# A nanobody against Anopheles odorant-binding protein 8

This site on Anopheles odorant-binding protein 8 poses a mixed chemical problem. Its helices expose hydrophobic side chains, while the neighbouring loops present carboxylates and bare backbone. A binder has to cover the greasy surface and also compensate any polar group that it takes away from water.

The target sequence is: MKTLLVSVSLFVMTQGAYVVRTFADASRYKDECVKQYAVRGSSLIDYMRQVSLHTDDDDSRWCIVRCILHKSELLEIAQSDTLHEENVHAQMQYSNAIVEDPEDIRSETNRCLQEPNATVDGCLRAYTFFACIQSTEYDLF

The starting nanobody is: QLQLVESGGGLVQAGGSMRLSCAASRNIDFFVMGWHRQAPGKQRELVAKITAYKTSYADSVKGRFTISRDNTKNTVYLQMNSLKVEDTAVYYCAAADENNRDTYWGQGTQVTVSS

All structures and outcomes here are computed predictions rather than measurements, and real binding may differ. Residues are numbered sequentially along each chain, not by an antibody scheme.

In the starting model, the binder's CDR2 meets the target's acidic E137 and D139 and reaches a hydrophobic patch of F23, I45 and M48. Binder residues V32, H36, A94 and A96 gather around target I98, and CDR3 runs past target Y94. Each round starts from the best design so far and is judged against it.

## The edge of the acidic loop

Round 1 tries S56D, which is predicted to weaken binding greatly. The binder's serine rests against target E137, and with aspartate there the nanobody has no reliable placement. Repulsion between adjacent carboxylates is the likely cause. Serine stays.

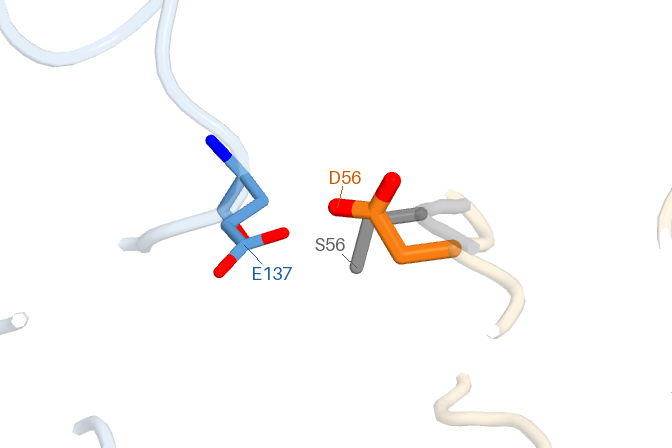
S56D beside target E137, with the old side chain gray, the new one orange and target residues blue. Each close-up shows one of several predicted models, with close polar atoms joined by dashes; a bond that most other predictions lack is treated as absent in the text.

## CDR3 beside target I98

In round 2, T103V improves predicted binding. The threonine makes no consistent contact, whereas valine lies against target A97 and I98. The two side chains are nearly the same shape, so trading a hydroxyl for a methyl probably extends the hydrophobic contact with little rearrangement. V103 is carried forward.

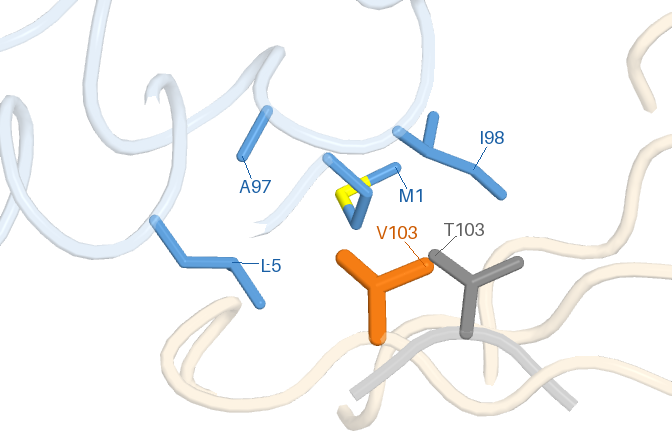
T103V with target A97 and I98, along with M1 and L5.

## The hydrophobic patch

Round 3 brings Y53W, and predicted binding is reduced. In the best design so far, the tyrosine touches target M48 and hydrogen bonds to Q134 and D139. Tryptophan covers more of the target (F23, I45, M48, D139 and F141) but makes neither bond. Other contacts shift too: binder A52 moves from target I45 to F23, and binder V103 leaves I98. In this setting the extra surface apparently does not repay the losses, and the swap is dropped.

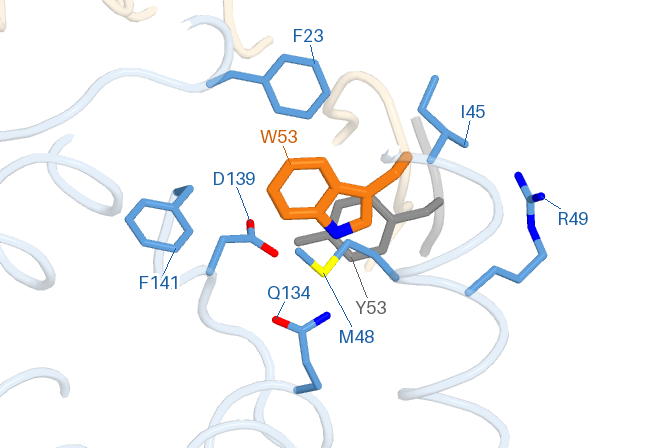
Y53W among target F23, I45, M48, Q134, D139 and F141.

## CDR3 along target Y94

N99F, in round 4, is predicted to be damaging. The asparagine only grazes target T22 and Y94. Phenylalanine settles on target A24, and binder N100 gains a backbone hydrogen bond to Y94. These gains do not explain the decline. N99 is retained.

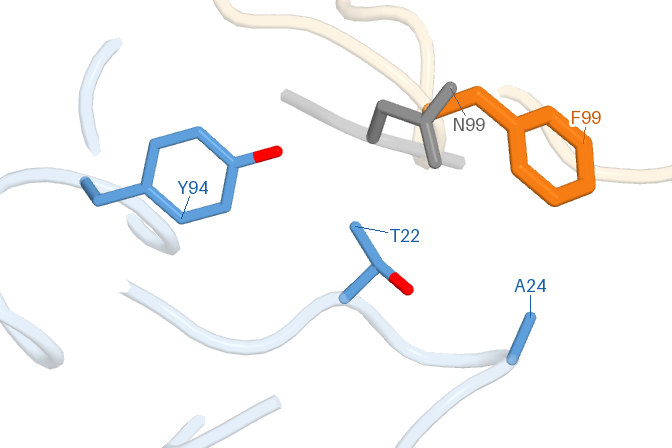
N99F near target T22, A24 and Y94.

Round 5 combines E98S/N99Y and leaves predicted binding essentially unchanged. Binder position 98 stays at the fringe, near target F23. The new tyrosine contacts target A24 and bonds through its backbone to Y94, while binder R101 picks up target S95 and F141. More contacts bring no evident net benefit, so neither swap is kept.

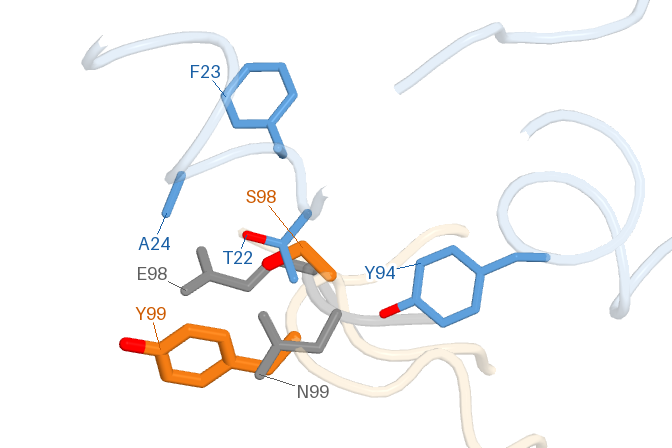
E98S/N99Y with target T22, F23, A24 and Y94.

In round 6, N100T/R101G is predicted to be tolerated, without a gain. Threonine brushes target Y94 much as asparagine does. Glycine replaces the arginine's packing against Y94 with a backbone hydrogen bond, and binder V103 loses target I98. The arginine side chain seems dispensable in this pairing, but the best design so far stands.

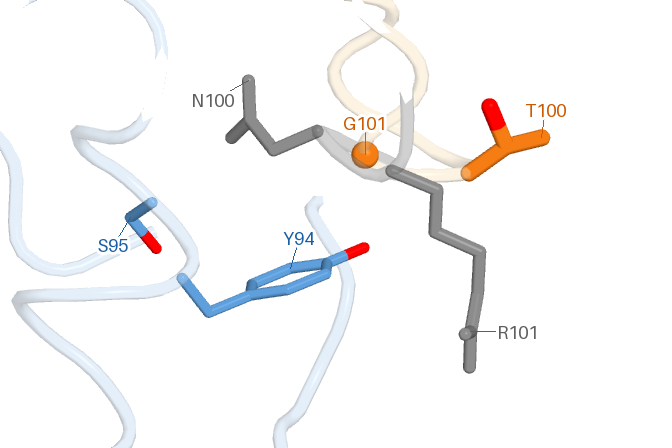
N100T/R101G next to target Y94 and S95.

## The cradle around target I98

Round 7 tests G34I, and predicted binding is about the same. Glycine hardly reaches target I98, while isoleucine sits against it. However, binder V32 and H36 lose their packing on I98, and V103 loses target A97. The added bulk seems to redistribute contact in a space already well served, and it is not adopted.

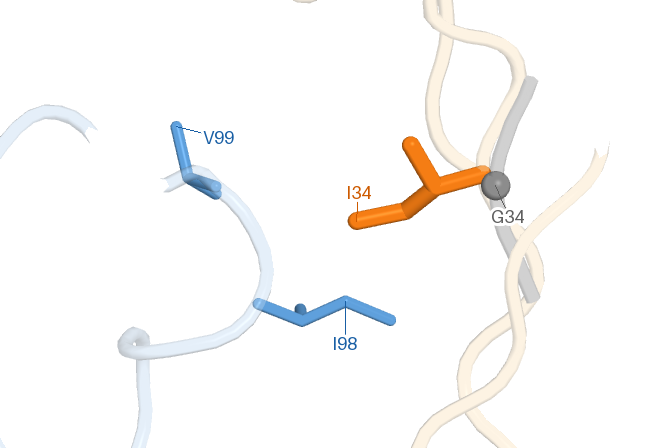
G34I beside target I98 and V99.

## CDR2 around target D139

With K54N in round 8, predicted binding is sharply reduced. The binder's lysine forms a salt bridge with target D139 and hydrogen bonds to the backbone of Q134, T136 and Y138. The asparagine variant yields no trustworthy bound arrangement. A cluster of carbonyls beside a carboxylate suits an ammonium group, and a short, neutral amide presumably lacks both the reach and the charge. Lysine stays.

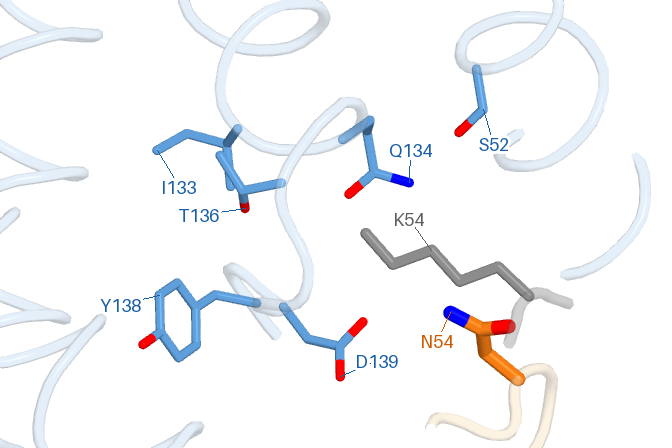
K54N with target Q134, T136, Y138 and D139.

Round 9 makes Y53N/K54Q, a pair predicted to be severely damaging. It removes the ring that touches target M48 and bonds to Q134 and D139, along with the lysine's charge, and the model no longer settles on a docking position. The two effects cannot be separated here, though round 8 suggests that losing the lysine could suffice. Both swaps are discarded.

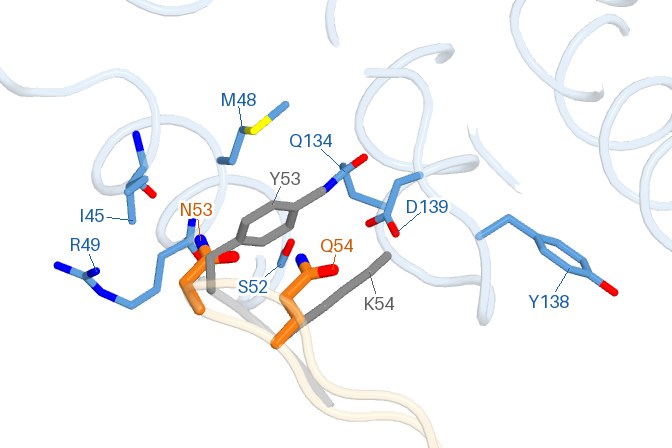
Y53N/K54Q laid onto the earlier design's pose, with target I45, M48, Q134, Y138 and D139.

K49H, in round 10, is predicted to weaken binding. This binder lysine also pairs with target D139, and it bonds to the backbone of E137. Histidine makes neither interaction and leans on target I98 instead. Although binder Y53 gains packing, a shorter and mostly neutral side chain probably leaves the acidic loop less well compensated. K49 is kept.

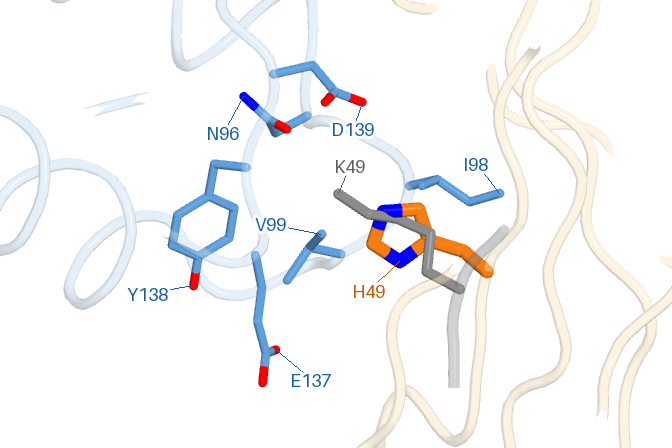
K49H among target N96, I98, V99, E137, Y138 and D139.

Round 11 tries K54L, and predicted binding falls steeply. Leucine offers hydrocarbon bulk but cannot replace the salt bridge to target D139 or the backbone hydrogen bonds, and no dependable complex emerges. Polar and greasy neutral replacements have now fared alike, which points to the lysine's charged tip as the important feature. The swap is rejected.

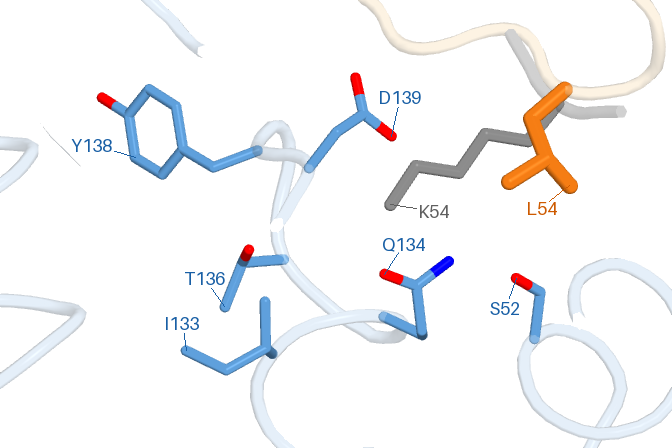
K54L superimposed on the earlier design's pose, with target Q134, T136, Y138 and D139.

## CDR1 and the neighbouring loops

In round 12, V32T/T51S is predicted to be advantageous. Threonine at binder position 32 keeps the valine's contact with target I98. At position 51, threonine scarcely meets target D139, whereas serine hydrogen bonds to it. Binder Y53 exchanges its own bond to D139 for packing against that residue and F23, and binder K49 adds target V99. The smaller serine may aim its hydroxyl more freely, but neither swap is tested alone, so neither can take the credit. Both are carried forward.

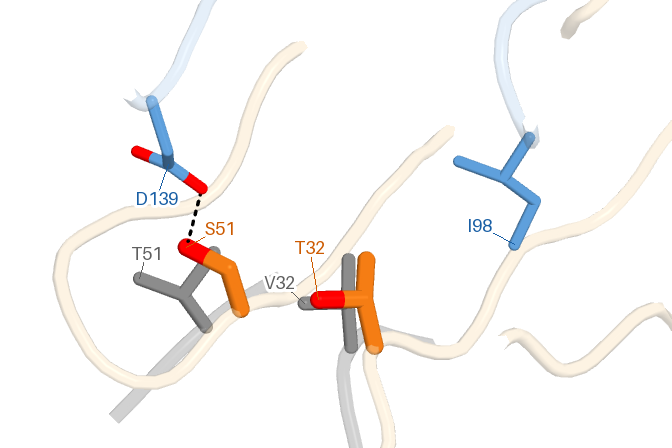
V32T/T51S with target I98 and D139.

Round 13 introduces F30H, with no appreciable change in predicted binding. Neither ring holds a lasting contact with the target, which plausibly explains the indifference. The design keeps F30.

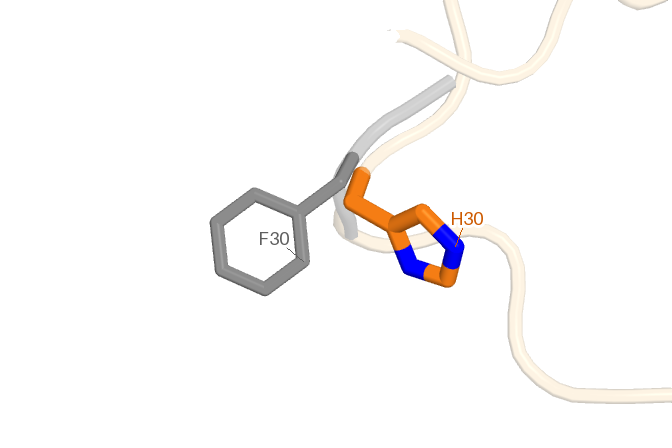
F30H, with no target residue close enough to be drawn.

T32I/R101W, in round 14, reduces predicted binding. Isoleucine still touches target I98, but tryptophan gives up the arginine's contact with target Y94 and finds no stable substitute. That loss may matter, since the tolerated glycine of round 6 keeps a link to Y94. Extra bulk at position 32 could equally be responsible. The pair is set aside.

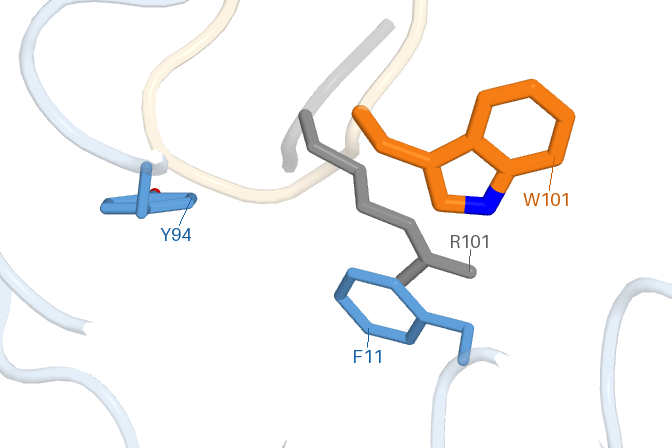
R101W with target F11 and Y94.

## Between the hydrophobic patch and the acidic loop

Round 15 returns to Y53W, which is now predicted to strengthen binding. The tyrosine contacts target F23, M48 and D139. Tryptophan keeps these, adds L44, I45 and F130, and hydrogen bonds to the backbone of F141. Binder K54 loses its bonds to target Q134 and T136 but holds its salt bridge. The swap is kept.

The only sequence difference from round 3 is V32T/T51S. One reading is that binder S51 now supplies the hydrogen bond to target D139, so the tyrosine hydroxyl is cheaper to lose and the larger ring can settle further into the patch.

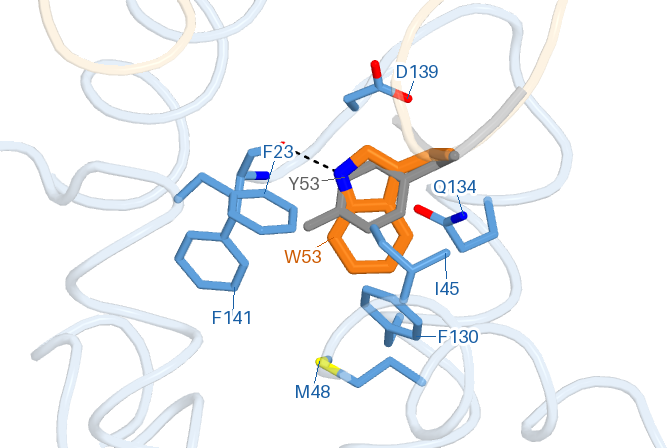
Y53W with target F23, I45, M48, F130, Q134, D139 and F141.

## The whole interface

The best design overall carries V32T/T51S/Y53W/T103V: QLQLVESGGGLVQAGGSMRLSCAASRNIDFFTMGWHRQAPGKQRELVAKISAWKTSYADSVKGRFTISRDNTKNTVYLQMNSLKVEDTAVYYCAAADENNRDVYWGQGTQVTVSS

Its predicted binding is greatly improved over the start, although the modelled interface is only moderately confident.

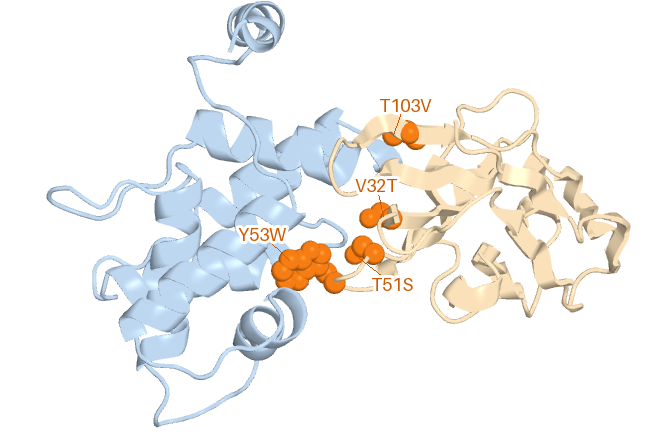
The final complex, with the target pale blue, the binder pale orange and the side chains that differ from the start as orange spheres.

The predictions favor positive charge and hydrogen-bond donors facing the target's acidic loop. Binder K54 matters most, K49 supports it, and S51 offers a small hydroxyl to target D139. Beside them, position 53 suits a large aromatic on the hydrophobic patch, with tryptophan preferred only once T32 and S51 are present. Around target A97 and I98, the favored arrangement is compact packing from binder T32, H36, A94 and A96, extended by a nonpolar valine at 103.

The predictions argue against neutral replacements for K49 or K54, and against an acid at binder position 56, next to target E137. They show no reward for extra bulk at binder position 34 or for the aromatics tried at 99 and 101, even where these make new contacts.